The target was a BON domain-containing protein from Cupriavidus, possibly just one domain of it.

Target sequence: MGGYPAGNQSGAAAPVNPRADPAPMGMAAEMSGATSDRAITMNVKSQLLAEKGLTSSGIQVSTQDGVVRLSGTVKNDSERLTALNATRSVAGVKSVEDAMRVGK

Starting nanobody: QVQLQESGGGLVQAGGSLRLSCAASGRISGIILIGWYRQAPGKERELVATIFSGGRTVYADSVRGRFTIARDNAKNTVYLQMNSLNPEDTAVYYCNALTRLPGTSRYRNYWGQGTQVTVSS

Predicted structure:
């Protein structure tokens, strides 16, 4: 809610910022009200597979504390931007680390 | 570090048009793309349209041919022209910018406050 005009509160609901949890790799407990890093990774992979104009085979996805790291190879800058756009759209993504390489 | 101010929402009859505006300020040189999202009651937020820094645009299938995203660089403003509106377009519309953090390979989302669009039948 902070940082935007008082007249419209519904706009703050879009980005989900799950609390980082250093506890062991717990299974079901992580899903009890926050988007887990595993769920974020799955959703990013699904979103990338659904993207028209991407060759999805070259991009690897991992997530830690809501930071999604994209690595691997994309064909050109247009595909790189498309991958960033798709990834930033996924609920729970705080930021995106771009480790992709533009190649053949 | 980037502020986004949305405007242009409102009530409109089915078949009508609206133009949404998203004015960007702050450290705008790091923005690589700006998009519009919408969220209807009880539904997940969905991407509507994106304009990339190079001018390329992308649209959701549900709005293709009806909505147009455009950028006015002189005003640092992105517009969403919405034509042929129907009740399914009723939602809060949010502007979003993906911005490179200086000196890093990391990108962060910035969100506007949202503007309500209501299409009555």

The site comprised a helical face, running from Ser78 to Ser89, and a neighbouring loop and strand, from Val93 to Asp98. All structures and binding effects here were computed from models, with nothing measured. Numbering is sequential along each chain. Spelled-out residues belong to the binder and three-letter names to the target. Each variant was built on, and compared with, the best design so far, the incumbent.

## Variant 1

We begin with leucine 33 to asparagine in CDR1, plus asparagine 96 to proline and serine 105 to isoleucine in CDR3. The leucine had touched Asn85 and Arg88, the asparagine had hydrogen-bonded to Arg88, and the serine to Glu97 and Asp98. The predicted effect was strongly negative. No reliable pose emerged, so the blame could not be divided.

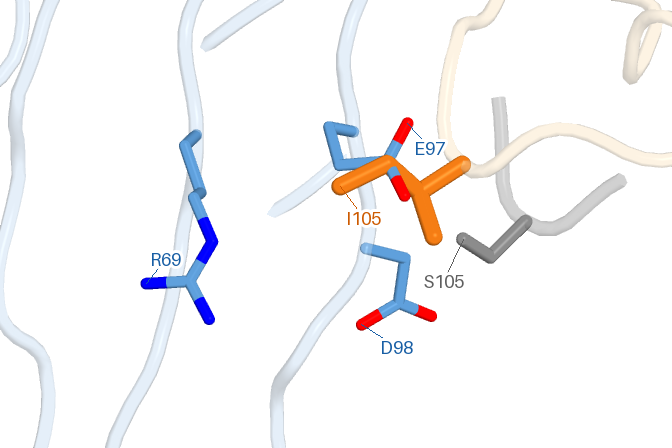
Serine 105 to isoleucine near Arg69, Glu97 and Asp98, with the old side chain gray, the new orange and the target blue. Each close-up shows one of several predicted models, with close polar atoms joined by dashes; the text goes by what most predictions agree on, which may be fewer bonds.

## Variant 2

Next came leucine 33 to tyrosine and tyrosine 107 to tryptophan. The CDR3 tyrosine had hydrogen-bonded to Arg80, lain against Leu84 and Asp98, and paired backbones with Val96. This variant was predicted to bind far more weakly. Its placement was uncertain, but either larger ring may have crowded the interface.

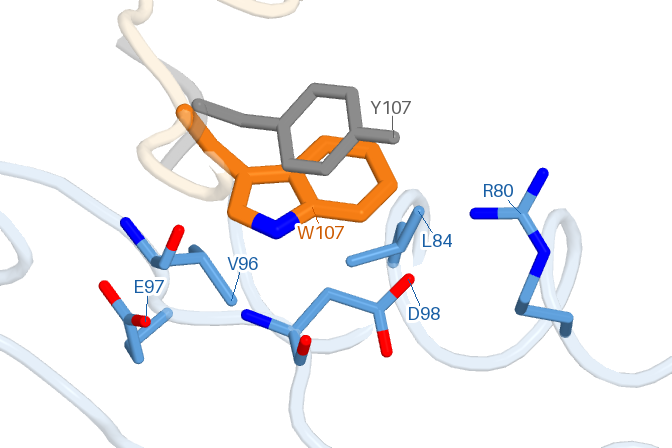
Tyrosine 107 to tryptophan near Arg80, Leu84 and Asp98.

## Variant 3

Tyrosine 107 to arginine replaced that ring alone. It was expected to reduce affinity sharply, and gave no dependable pose. Losing an aromatic surface against Leu84 while bringing positive charge near Arg80 could explain why.

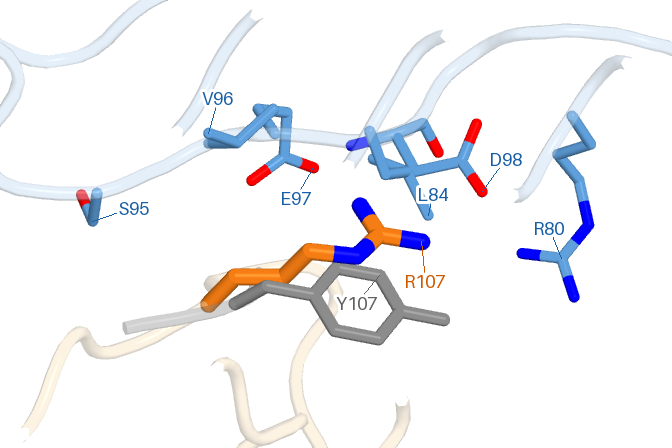
Tyrosine 107 to arginine near Arg80, Leu84 and Glu97.

## Variant 4

Glycine 54 to aspartate in CDR2 accompanied asparagine 109 to glutamine in CDR3. The glycine had lacked a steady partner, while the asparagine had touched Arg88 and hydrogen-bonded to its backbone. Predicted binding became much tighter, making this the incumbent.

In a shifted pose, the aspartate met Leu81, the glutamine kept the Arg88 contacts, and arginine 56 settled against Ser78. Some packing by tyrosine 37 and asparagine 96 was lost. Better seating along the helix may have helped, though neither substitution was isolated.

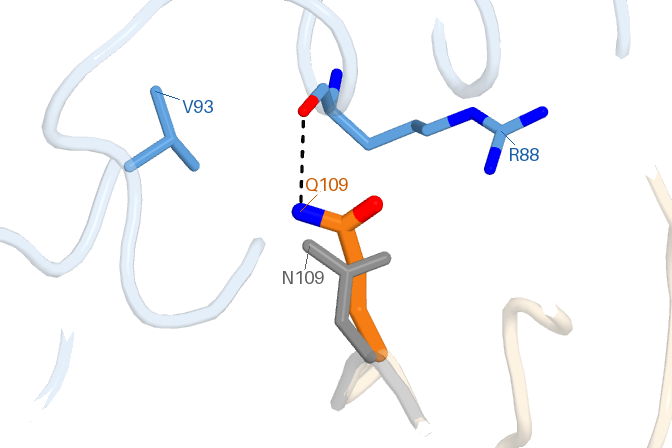
Asparagine 109 to glutamine beside Arg88 and Val93.

## Variant 5

Threonine 50 to isoleucine and serine 53 to glycine both lay in CDR2. The threonine had hydrogen-bonded to Asn85 and Arg88, and the serine had grazed Leu81. Expected affinity fell steeply, and the model could not place the binder securely. Losing the threonine hydroxyl was one plausible cause.

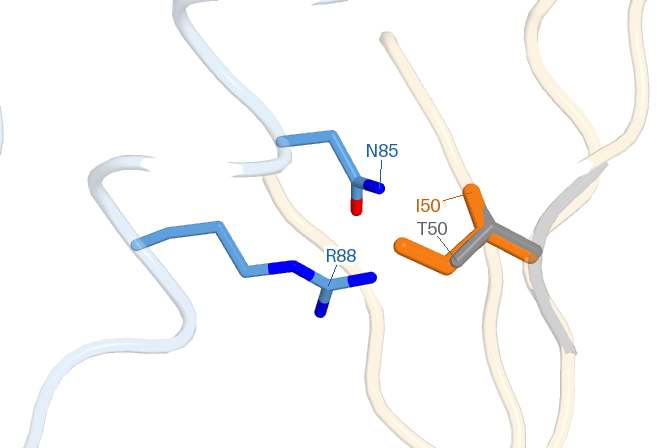
Threonine 50 to isoleucine near Asn85 and Arg88.

## Variant 6

Asparagine 96 to glutamine lengthened a side chain that had hydrogen-bonded to Arg88. The predicted effect was negative. The glutamine kept that bond and added packing, but the pose moved, and glutamine 109 traded its Arg88 contacts for a bond to the Val93 backbone. The extra length perhaps displaced this neighbour.

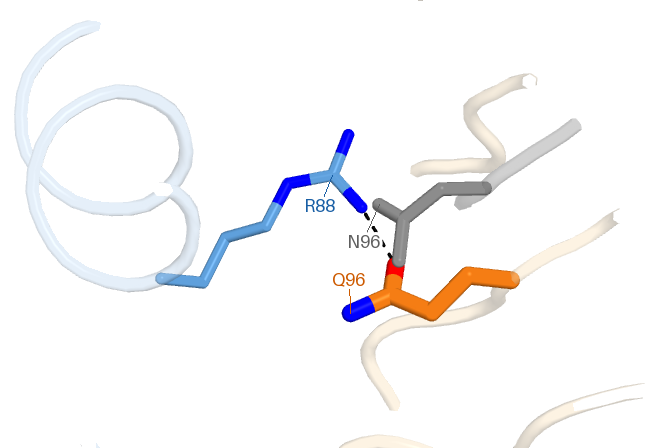
Asparagine 96 to glutamine beside Arg88.

## Variant 7

Glycine 35 to arginine, in CDR1, came with asparagine 96 to isoleucine. The glycine had only brushed Arg88, the asparagine's bonding partner. The pair was predicted to bind much more weakly. No clear pose resulted, but added bulk, like-charge repulsion or the missing amide could each have contributed.

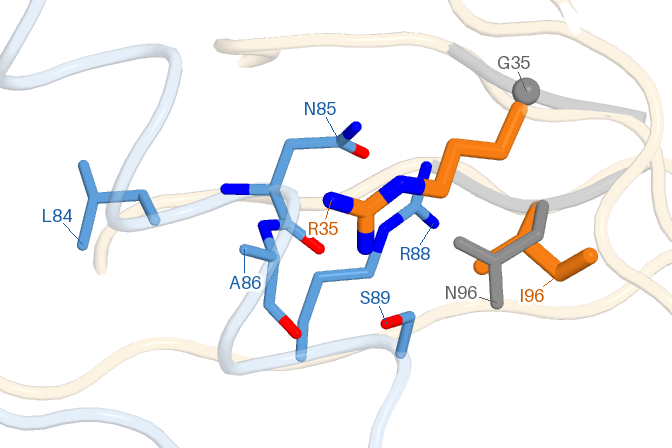
Glycine 35 to arginine and asparagine 96 to isoleucine near Asn85 and Arg88.

## Variant 8

Arginine 56 to leucine changed a CDR2 residue that had hydrogen-bonded to Ser78 and Thr82. A large loss of affinity was predicted, with no trustworthy pose. Leucine's side chain cannot make those bonds, which probably anchored this end of the helix.

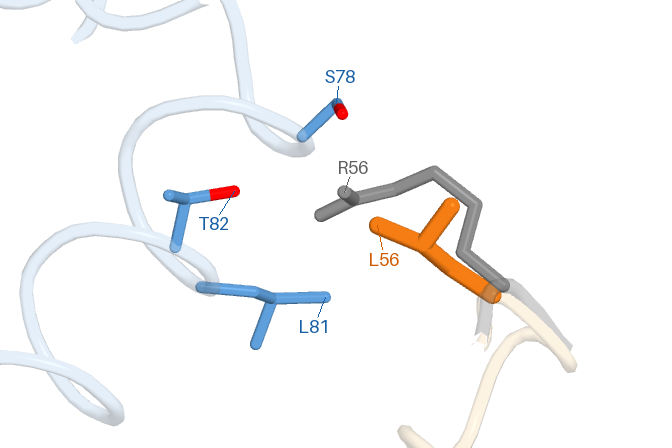
Arginine 56 to leucine near Ser78, Leu81 and Thr82.

## Variant 9

Glycine 35 to tyrosine revisited, on its own, the position skimming Arg88. The predicted effect was heavily negative, and the binding geometry was unresolved. As with arginine here, there was probably too little room.

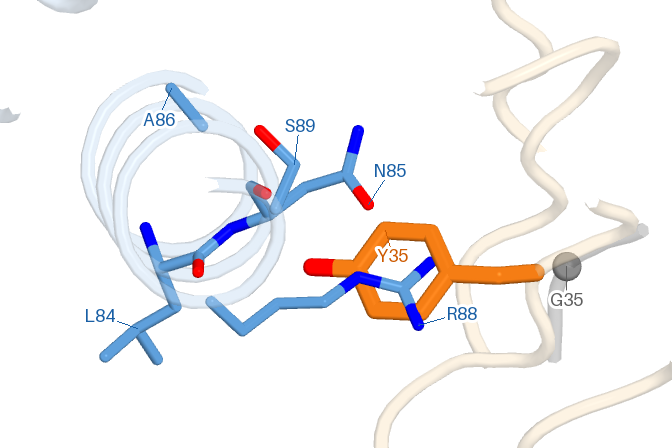
Glycine 35 to tyrosine near Asn85, Arg88 and Ser89.

## Variant 10

Arginine 56 to glycine and tyrosine 107 to tryptophan altered the partners of Ser78 and Thr82, and of Arg80 and Leu84. Together they were expected to reduce affinity greatly. No convincing pose appeared, perhaps because both the guanidinium and the tyrosine hydroxyl were gone.

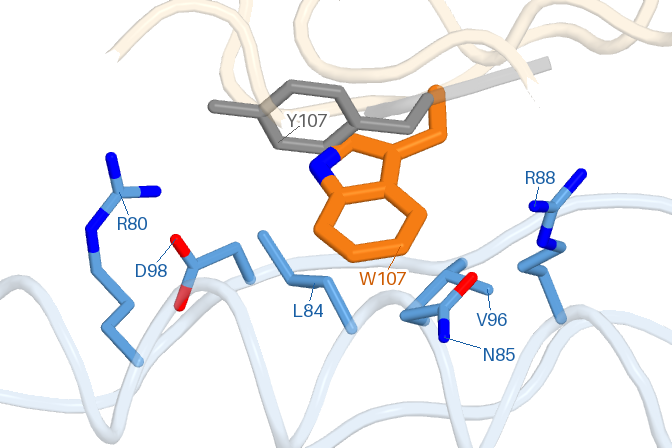
Tyrosine 107 to tryptophan near Arg80, Leu84 and Val96.

## Variant 11

Arginine 106 to isoleucine replaced a CDR3 residue that had touched Val67 and Ser95 and formed a salt bridge with Glu97. The variant was predicted to bind more tightly and became the incumbent.

The isoleucine rested against Glu97, and serine 105 lost its bond to that residue. The contacts alone did not explain the gain, although a beta-branched residue may suit a stretch that pairs with a target strand.

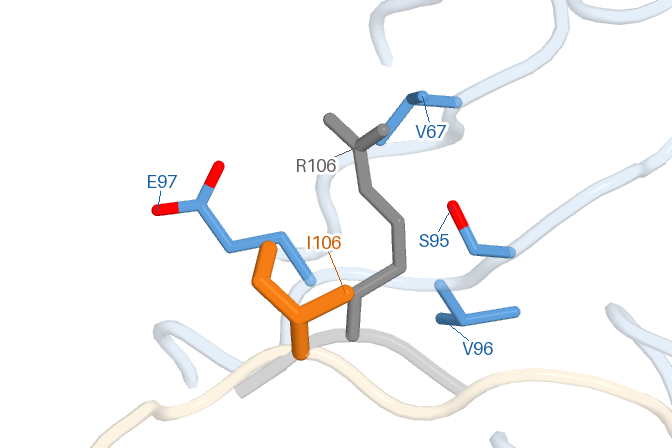
Arginine 106 to isoleucine near Val67, Ser95 and Glu97.

## Variant 12

Serine 29 to aspartate and isoleucine 32 to alanine in CDR1 joined threonine 99 to alanine in CDR3. Only the isoleucine had steadily touched the target, at Leu81 and Leu84. The set was expected to enhance affinity, and it was carried forward. The pose shifted, alanine 32 merely grazed Leu81, and the other two still lacked partners, leaving the gain unexplained.

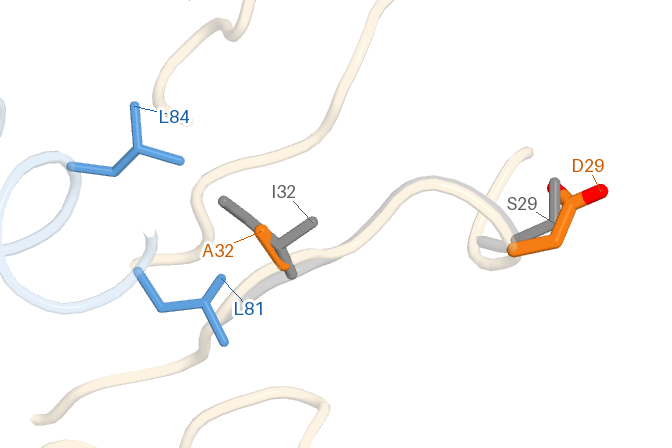
Isoleucine 32 to alanine and serine 29 to aspartate, with Leu81 and Leu84.

## Variant 13

Then came phenylalanine 52 to arginine and serine 53 to asparagine in CDR2, with leucine 98 to glycine in CDR3. The phenylalanine had covered Leu81, Thr82 and Asn85, the serine had brushed Leu81, and the leucine had met Leu84 and Arg88. Predicted binding was far weaker, without a credible pose. Stripping hydrophobic cover from the helix was a likely cause.

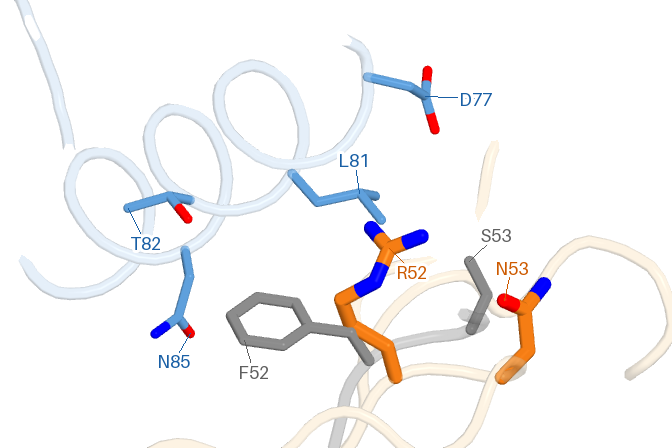
Phenylalanine 52 to arginine and serine 53 to asparagine near Leu81, Thr82 and Asn85.

## Variant 14

This variant combined leucine 33 to serine, phenylalanine 52 to glutamine and glutamine 109 to phenylalanine. The first two had spanned the helix from Leu81 to Arg88, and the third had bonded to the Arg88 and Val93 backbones. The predicted effect was markedly negative.

In the altered pose, serine 33 bonded to Asn85, glutamine 52 to Thr82, and the new ring touched Arg88, Val93 and Val96. These gains apparently could not repay the lost helix packing and backbone bonds.

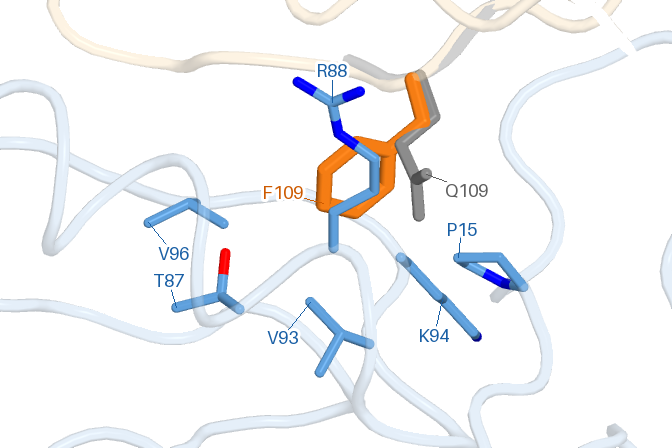
Glutamine 109 to phenylalanine near Arg88, Val93 and Val96.

## Variant 15

Serine 53 to leucine, arginine 56 to threonine and tyrosine 107 to serine changed a light Leu81 contact and the partners of Ser78 and Arg80. Expected affinity dropped sharply. The binder shifted, leucine 53 still only grazed Leu81, threonine 56 had no steady contact, and serine 107 kept just the Val96 backbone pairing. The shorter side chains probably could not reach their partners.

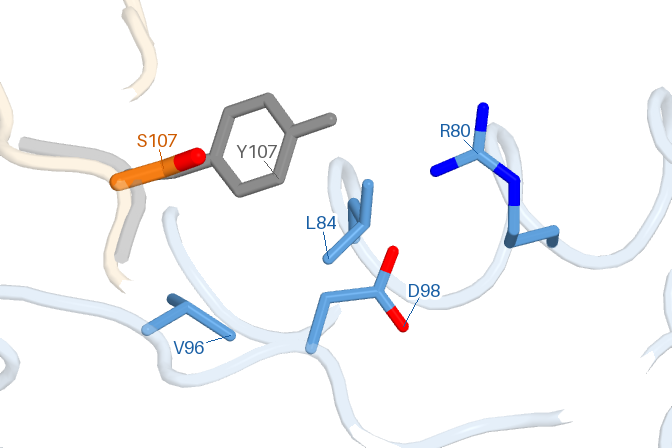
Tyrosine 107 to serine near Arg80, Leu84 and Val96.

## Variant 16

Isoleucine 34 to threonine, in CDR1, came with phenylalanine 52 to leucine and serine 105 to arginine. The old residues had respectively brushed Arg88, covered Leu81, Thr82 and Asn85, and paired backbones with Asp98. Predicted binding was essentially unchanged, so the incumbent stayed.

As the pose moved, threonine 34 lost touch, leucine 52 retained only Asn85, and threonine 50 let go of Asn85. Arginine 105 kept the pairing and leaned on Asp98, but approached the like-charged Arg69. Gains and losses may have cancelled.

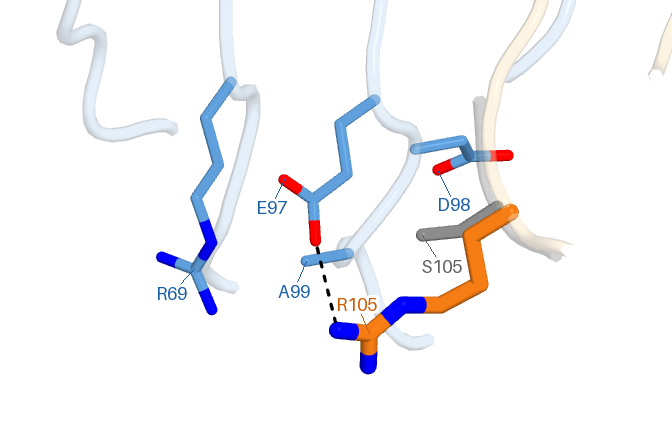
Serine 105 to arginine near Arg69, Glu97 and Asp98.

## Variant 17

Aspartate 54 to asparagine, arginine 56 to serine and glutamine 109 to asparagine changed the partners of Leu81, of Ser78 and Thr82, and of Arg88 and Val93. The variant was predicted to bind more weakly. In a shifted pose, the asparagines held Leu81 and Arg88, but the Val93 bond disappeared and serine 56 had no steady partner. Lost reach was again a plausible reason.

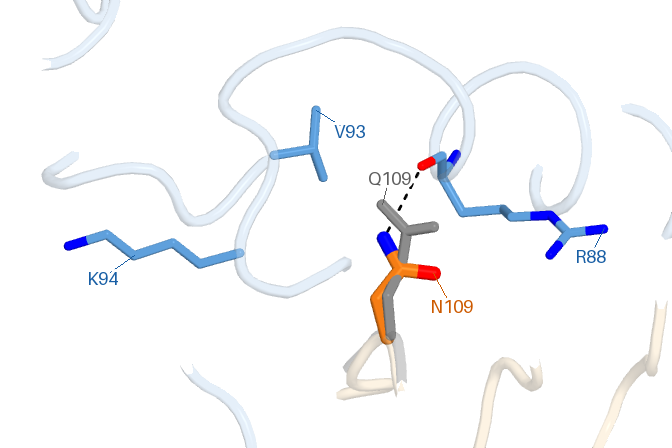
Glutamine 109 to asparagine near Arg88 and Val93.

## Variant 18

Aspartate 54 to glutamate and asparagine 96 to tyrosine enlarged residues touching Leu81 and Arg88, respectively. They were expected to reduce affinity severely. The glutamate also reached Ser78, but the tyrosine met Arg88 without a hydrogen bond, and threonine 50 lost Asn85 as the pose changed. Extra bulk may have unseated the binder.

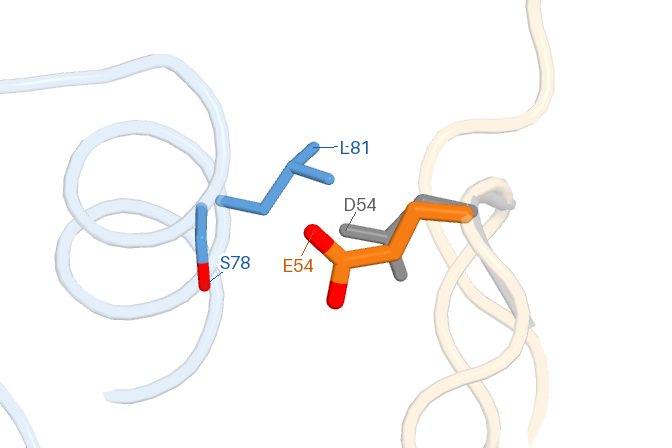
Aspartate 54 to glutamate beside Ser78 and Leu81.

## What the predictions favored

The best design was variant 12, which also carried the substitutions of variants 4 and 11. It had a confidently modelled interface and was predicted to bind far more tightly than the start.

Final nanobody: QVQLQESGGGLVQAGGSLRLSCAASGRIDGIALIGWYRQAPGKERELVATIFSDGRTVYADSVRGRFTIARDNAKNTVYLQMNSLNPEDTAVYYCNALARLPGTSIYRQYWGQGTQVTVSS

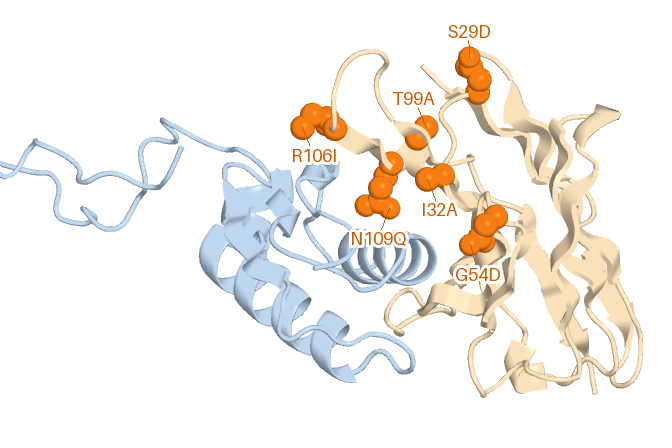
The final complex, with the target pale blue, the binder pale orange and the changed side chains as orange spheres.

Along the helix, the predictions favored hydrophobic cover from leucines 33 and 98 and phenylalanine 52, though leucine at 52 was tolerated in one combination. They favored a long hydrogen-bond donor, arginine 56, for Ser78 and Thr82. Around Asn85 and Arg88, they favored compact polar partners, threonine 50 and asparagine 96, alongside the unvaried framework tyrosine 37. Aspartate 54 and glutamine 109 earned their places as a pair.

At the strand, the models favored backbone pairing through positions 105 and 107, isoleucine over a salt-bridging arginine at 106, and a tyrosine at 107 to reach both Arg80 and Leu84. The changes to avoid, on these predictions, were bulk at 35 or 96, shorter side chains at 56, replacing tyrosine 107, and trading helix packing for polar contacts.